The target is the ribosomal silencing factor RsfS from Spirochaetota.

Target sequence: MILTGGIVKTEIHEQARGCAKALSDGKGLEISIIDLTELGSWTDFFVVAGATSITHMRGLLRNLEEHAHLQGIAALRRPQLQEDDEWCLVDYGDFVVHIMSQGARQFYDLESLWHEGQIERLAE

Starting binder sequence: NNRPVSSEEALEILSALMEAYKRKVKDPQELIKAMKAISELRKMVKKGELDGKTEDEIIKLFEEKLKQ

Predicted structure:
């Protein structure tokens, strides 16, 4: 019936949720998962989390990378985070994680650009 | 450099292009164009439509899609 296709999407969704939980454990702000699977977009899911400072952003990235390592999830490229960065993008292929300052999140407003996708908010 | 890239390598190249544009371009509208071009090319990789392309050819395709 839908065993193979449904299982693959479900696995990717659970991987994205696991990464979102790792960001929540690091006190990432307003964490959202945007389901893009029906839109034919860049990837199947975006995970978006806010950070309060570059130091917080580095901590979130560290938590994310540790979680991904334990789960066997590899980024396509090692993320680079410079001192004045306001947006860290980590591309896992089938989903992408965005860690953003409040200012960058408001300015680029990724959730509005793909608002036609289903948005899931993690509990605060 | 002149060799065809694997599908995995093609996705890595596209990811690097997105990061480069994210750092270079501050205008959200131009960045949205880049994200849409990347999306189209990633779909083509998944369909095997970029099989046989070199890195330079993938970059050229990205640049062409930015003009659309």
């Amino acid at each position: 019936m839908i065993l193979t296709g449904g299982i693959v999407k479900t696995e990717i969704h659970e991987q994205a949720r696991g990464c979102a939980k790792a960001l929540s454990d690091g006190k990432g702000l307003e964490i959202s998962i945007i389901d893009l699977t029906e839109l034919g977009s860049w990837t199947d899911f975006f995970v978006v989390a806010g950070a309060t400072s570059i130091t917080h952003m580095r901590g979130l990235l560290r938590n994310l990378e540790e979680h991904a390592h334990l789960q066997g999830i590899a980024a396509l490229r090692r993320p680079q985070l410079q001192e004045d960065d306001e947006w860290c993008l980590v591309d896992y292929g089938d989903f992408v994680v965005h860690i953003m300052s409040q200012g960058a999140r408001q300015f680029y407003d990724l959730e509005s650009l793909w608002h036609e996708g289903q948005i899931e908010r993690l509990a605060e | 450099n002149n060799r065809p890239v694997s599908s995995e390598e093609a996705l890595e190249i596209l990811s690097a292009l997105m990061e480069a544009y994210k750092r270079k371009v501050k205008d959200p509208q131009e960045l949205i164009k880049a994200m849409k071009a990347i999306s189209e090319l990633r779909k083509m990789v998944k369909k095997g439509e970029l099989d046989g392309k070199t890195e330079d050819e993938i970059i050229k395709l990205f640049e062409e899609k930015l003009k659309q």

All structures and binding effects described here are predicted by computation, and none is measured.

With R23L in place, the binder is predicted to underperform the running best, which is the starting design. R23, on the binder's first helix, forms a salt bridge with target D85 and a hydrogen bond to the backbone of target Q80. Leucine can do neither and finds no lasting contact, which suggests that this polar site calls for a charged hydrogen-bond donor.

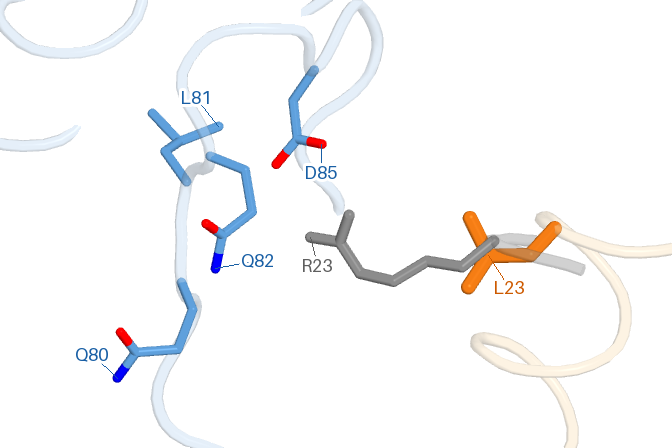
R23L is shown near target Q80, Q82 and D85, with the old side chain in gray, the new one in orange and target residues in blue. These views use one predicted model apiece and draw its polar contacts as dashes; the description keeps to bonds found in a majority of the models.

With K22M + S39A + K53M in place, the binder underperforms the running best in the prediction. In the first helix, M22 keeps the lysine's contacts with target W87 and L89 but gives up its hydrogen bond to the W87 backbone. In the second, A39 still touches target W42 but loses the serine's bonds to the backbone of target S41 and W42. Loop position 53 stays clear of the target. The lost bonds may contribute, though no edit is isolated.

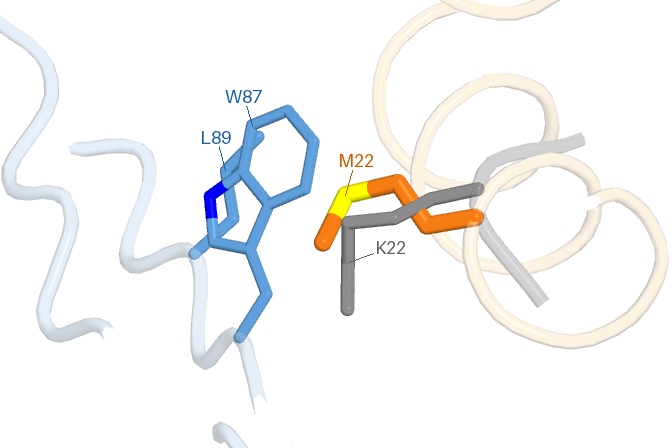
K22M is shown beside target W87 and L89.

The M18R + K22M + S39A variant shows poorer predicted binding than the running best. Position 18, in the first helix, leaves target W42 and, as arginine, reaches target D91, G93 and V96. Its salt bridge with D91 appears as that of binder R42 disappears, so the arginines may compete for the same acid. M22 and A39 again lack the original hydrogen bonds.

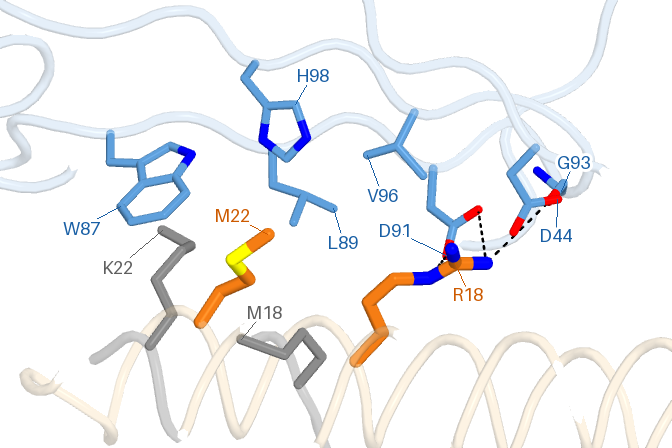
K22M and M18R are shown with target residues including W87, L89, D91, G93 and V96.

With E12K + P28M + R42D in place, the binder is expected to fall short of the running best, and it adopts a different pose. Position 28, early in the second helix, moves from target F107 and Y108 to S41, W42, F46 and W114. Binder D42 loses all the arginine's contacts, plausibly because it sets a negative charge against target D91. Position 12, marginal as glutamate, has no persistent partner as lysine. The changed pose makes individual effects hard to separate.

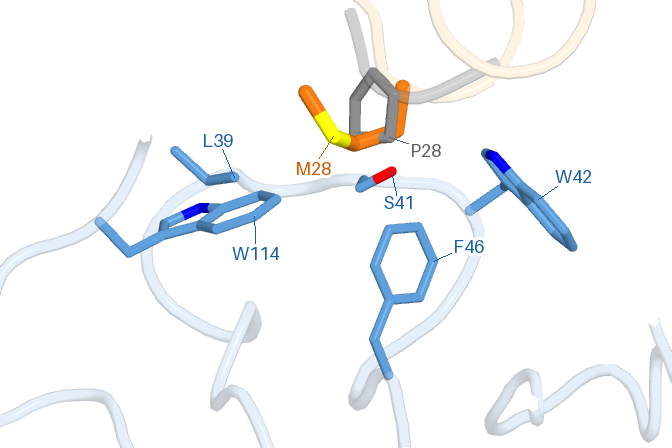
P28M is shown near target S41, W42, F46 and W114, with the old binder laid onto the new pose.

With K22L in place, the binder underperforms the running best in the model. Leucine retains the contacts with target W87 and L89 but cannot donate a hydrogen bond to the W87 backbone. Elsewhere, binder E19 gains a salt bridge with target R77, while binder S15 loses touch with target L76. Leucine's fit here apparently does not repay what the lysine supplies.

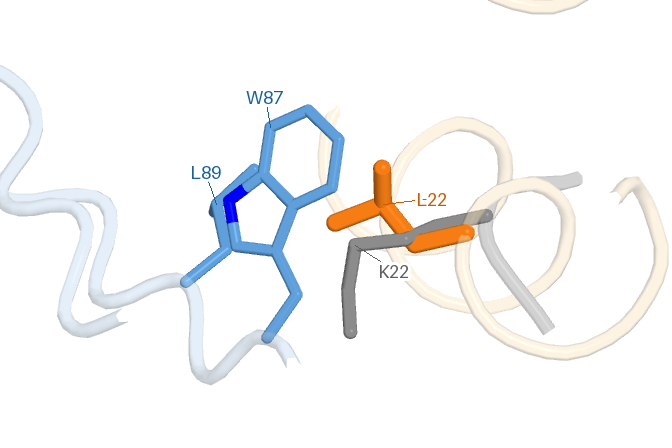
K22L is shown beside target W87 and L89.

The S15T + M18I + K26A variant shows weaker predicted binding than the running best. T15, in the first helix, preserves the hydrogen bond to target D91 but no longer meets target L76. The shorter, branched I18 loses target W42 and only grazes L89, while loop position 26 remains peripheral. Reduced nonpolar contact along the first helix is a possible cause.

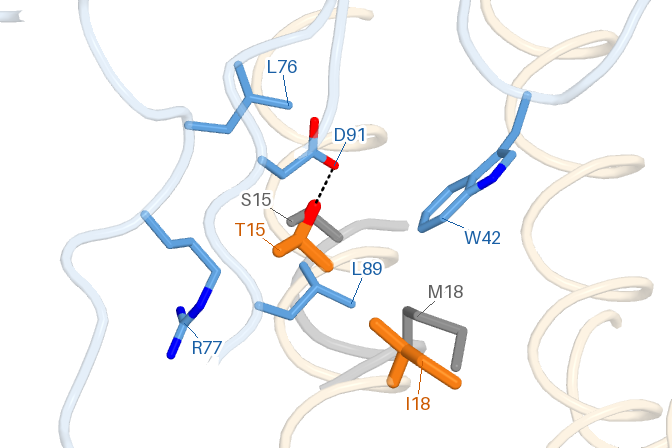
S15T and M18I are shown with target W42, L76, R77, L89 and D91.

With P28R in place, the binder is predicted to outbind the running best. Arginine keeps the proline's contacts with target F107 and Y108, extends to L113 and donates a hydrogen bond to the Y108 backbone. Its long aliphatic stem and polar tip seem to suit a site where nonpolar side chains lie beside an available backbone carbonyl. P28R is carried forward as the running best.

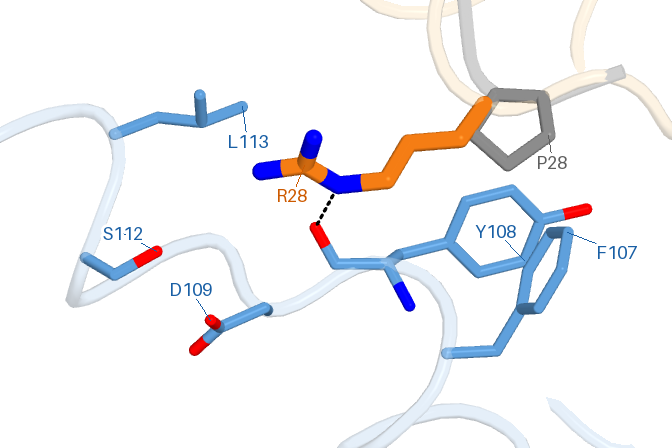
P28R is shown with target F107, Y108, D109, S112 and L113.

With E12K + M35H + K43A in place, the binder underperforms the running best in the prediction. M35, in the middle of the second helix, lies among target W42, F46, L110 and W114, and the more polar histidine retains only W42 and F46. Binder A43 loses the lysine's hydrogen bond to the backbone of target G40. K12 picks up target L76, apparently too little to offset these losses.

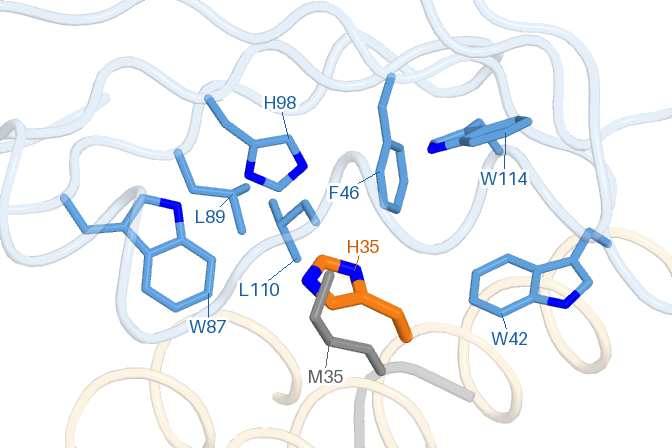
M35H is shown among target residues including W42, F46, L110 and W114.

The M35Q variant shows much poorer predicted binding than the running best. Glutamine is close to methionine in length, yet it holds only target W42 and loses F46, L110 and W114. A polar amide is probably costly to bury in this largely aromatic patch. Because the edit stands alone, it gives direct evidence that position 35 favors a nonpolar side chain.

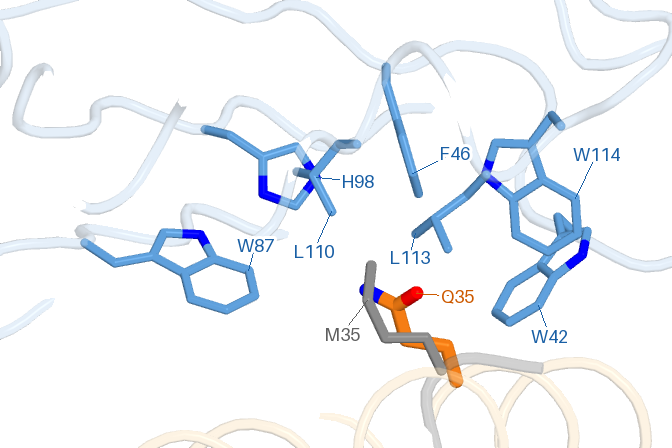
M35Q is shown among target residues including W42, F46, L110 and W114.

With L11V + S15R + S39N in place, the binder is expected to fall far below the running best. The complex cannot be placed reliably, so the new contacts are unknown. In the running best, binder L11 brushes target L76, S39 rests against target W42, and S15 bonds to target D91 beside L76 and R77. An arginine at position 15 could crowd that site and repel R77, but this is conjecture.

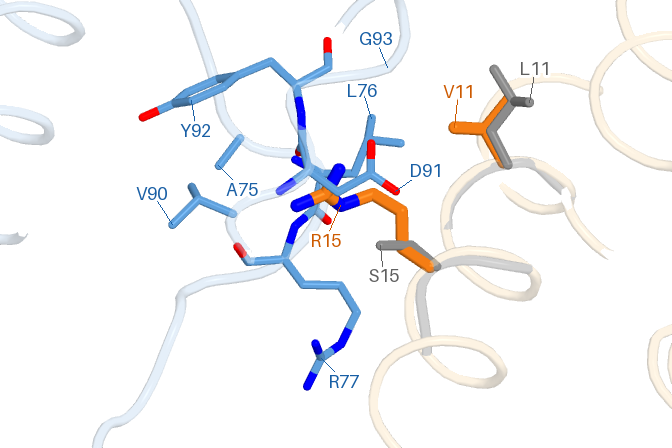
S15R and L11V are shown near target L76, R77 and D91, with the variant laid onto the earlier design's pose.

With V25L in place, the binder underperforms the running best in the model. This residue sits in the loop between the first two helices, and both valine and leucine only skim target Y108. Elsewhere, target W42 loses contact with binder M35 while gaining interactions with binder S39 and R42. The contacts offer no clear explanation for the decline.

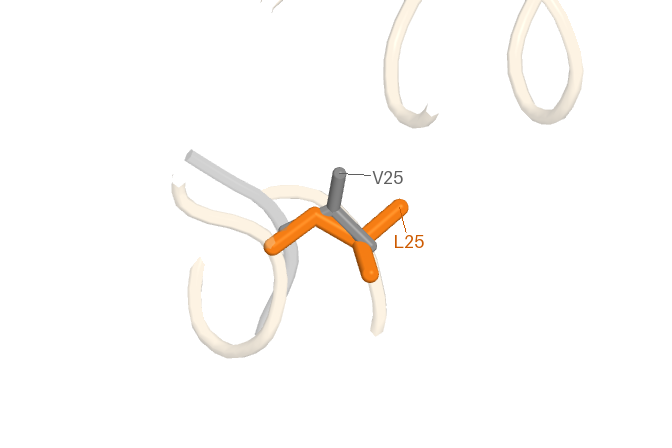
V25L is shown with no target residue close enough to be drawn.

The L11S + E19T + R28S variant shows far weaker predicted binding than the running best, and its position on the target is uncertain. The edits replace binder L11 near target L76, E19 against target R77, and R28 along target F107, Y108 and L113. Serine is probably too short to reproduce the reach of R28, although the other edits may share the responsibility.

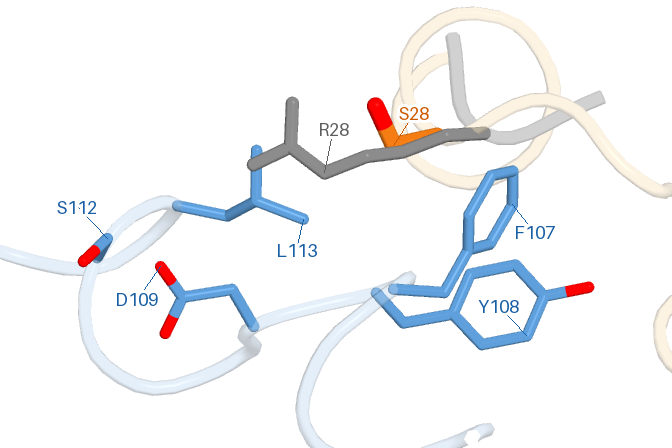
R28S is shown with target F107, Y108, D109, S112 and L113.

With K22I + V25L + I38M in place, the binder is predicted to outbind the running best. I22 keeps the contacts with target W87 and L89 without the lysine's hydrogen bond. L25 now lies against target W87 and Y108, and its backbone bonds to Y108. In the second helix, M38 reaches target W42, which I38 does not steadily contact in the preceding best. Binder E19 also gains a salt bridge with target R77, and binder R28 a hydrogen bond to target S112.

Broader coverage of the target's aromatic residues may outweigh the lost bond. V25L alone is unfavorable, so any benefit from it seems to depend on the accompanying edits, and none can be credited individually. All three are carried forward into the running best.

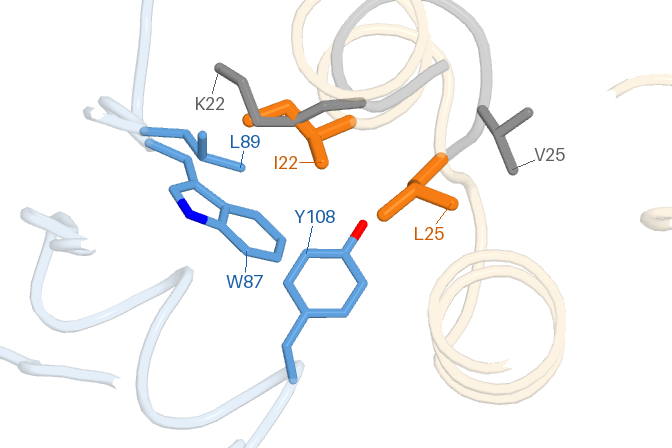
K22I and V25L are shown with target W87, L89 and Y108.

With A16Q + I22L + I32F in place, the binder underperforms the running best in the prediction. Q16, in the first helix, still meets target R77, and L22 still meets target W87 and L89. The clearest change is in the second helix, where I32 rests against target L113 but the bulkier F32 hardly reaches it. The ring may fit poorly, though leucine at position 22, earlier unfavorable in place of lysine, may also contribute.

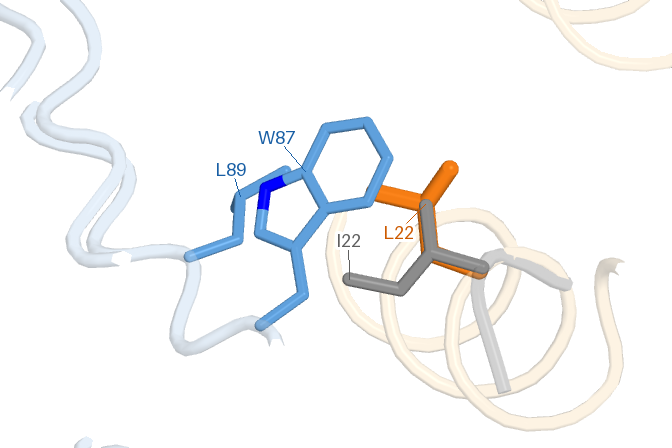
I22L is shown beside target W87 and L89.

The R28L + M38I + R42N variant shows much poorer predicted binding than the running best, with no dependable placement on the target. Leucine cannot supply the hydrogen bonds that binder R28 makes to target Y108, D109 and S112. Asparagine cannot replace the salt bridge from binder R42 to target D91, and M38I removes a methionine that touches target W42. Weakening both ends of the second helix's contact surface is a plausible cause.

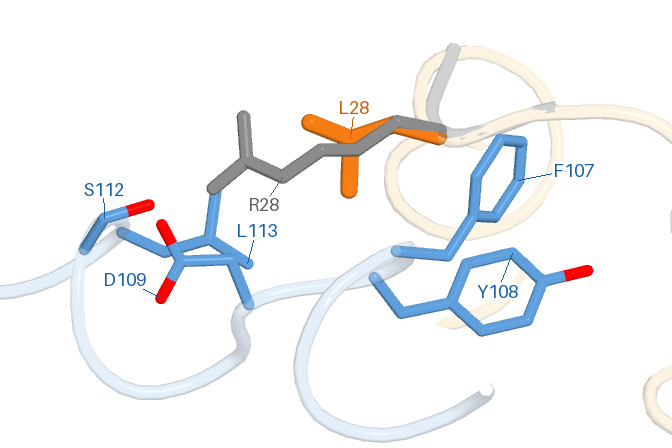
R28L is shown near target Y108, D109, S112 and L113, with the variant laid onto the earlier design's pose.

With D27E + R28P + S39A in place, the binder is expected to trail the running best. Loop position 27 stays at the fringe of target F107 and Y108. P28 contacts those residues but loses target L113 and the arginine's hydrogen bonds, and A39 loses the serine's bond to the backbone of target G40. The result agrees with the isolated preference for arginine over proline at position 28, though S39A may add to it.

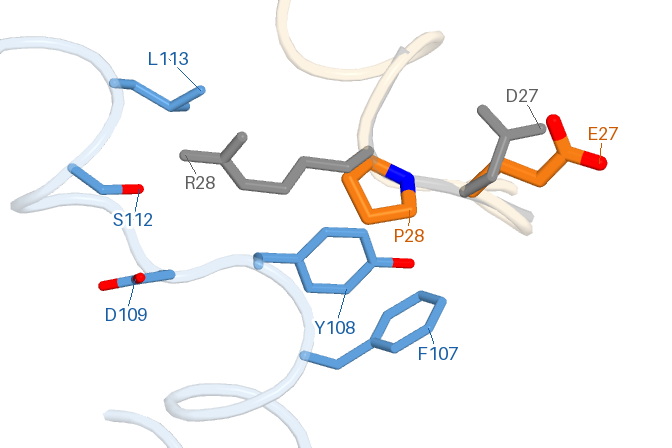
R28P and D27E are shown with target F107, Y108, D109, S112 and L113.

The best design overall carries K22I + V25L + P28R + I38M. It is predicted to bind far better than the starting design, and its interface is modelled with confidence.

Final binder sequence: NNRPVSSEEALEILSALMEAYIRKLKDRQELIKAMKAMSELRKMVKKGELDGKTEDEIIKLFEEKLKQ

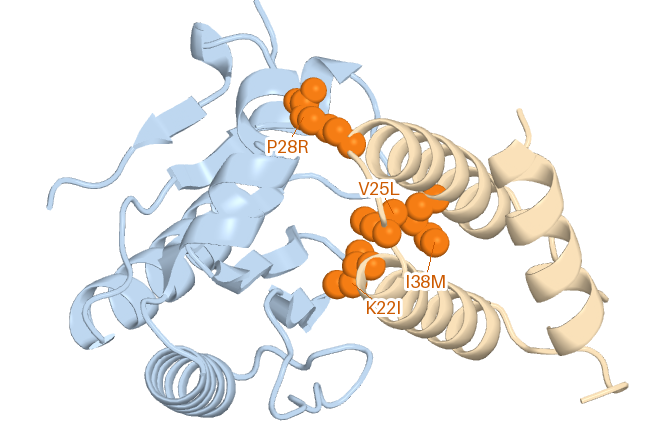
The final complex is shown with the target in pale blue, the binder in pale orange and the side chains that differ from the start as orange spheres.

The predictions favor a binder that covers the target's aromatic residues with nonpolar side chains. Binder M35 against target W42 and F46 has the clearest support, with M38 also on W42. Binder I22, L25 and L31 together cover target W87, L89 and Y108, and binder I32 meets target L113. Positions 22 and 25 depend on context, since leucine alone at either is unfavorable.

Around this core, the predictions favor arginines that reach acids and backbone carbonyls: binder R23 at target D85 and Q80, binder R28 at target Y108, D109 and S112, and binder R42 at target D91 and G93. Single edits support the first two, while R42 is tested only in combinations. The best design also retains binder S15 at target D91, E19 at target R77, and S39 and K43 at the target's G40 backbone.

The predictions argue most directly against a polar side chain at binder position 35 and against giving up arginine at 23 or 28. Combined edits also suggest avoiding a short or acidic residue at 42, arginine at 15 or 18, phenylalanine at 32 and loss of the serine at 39.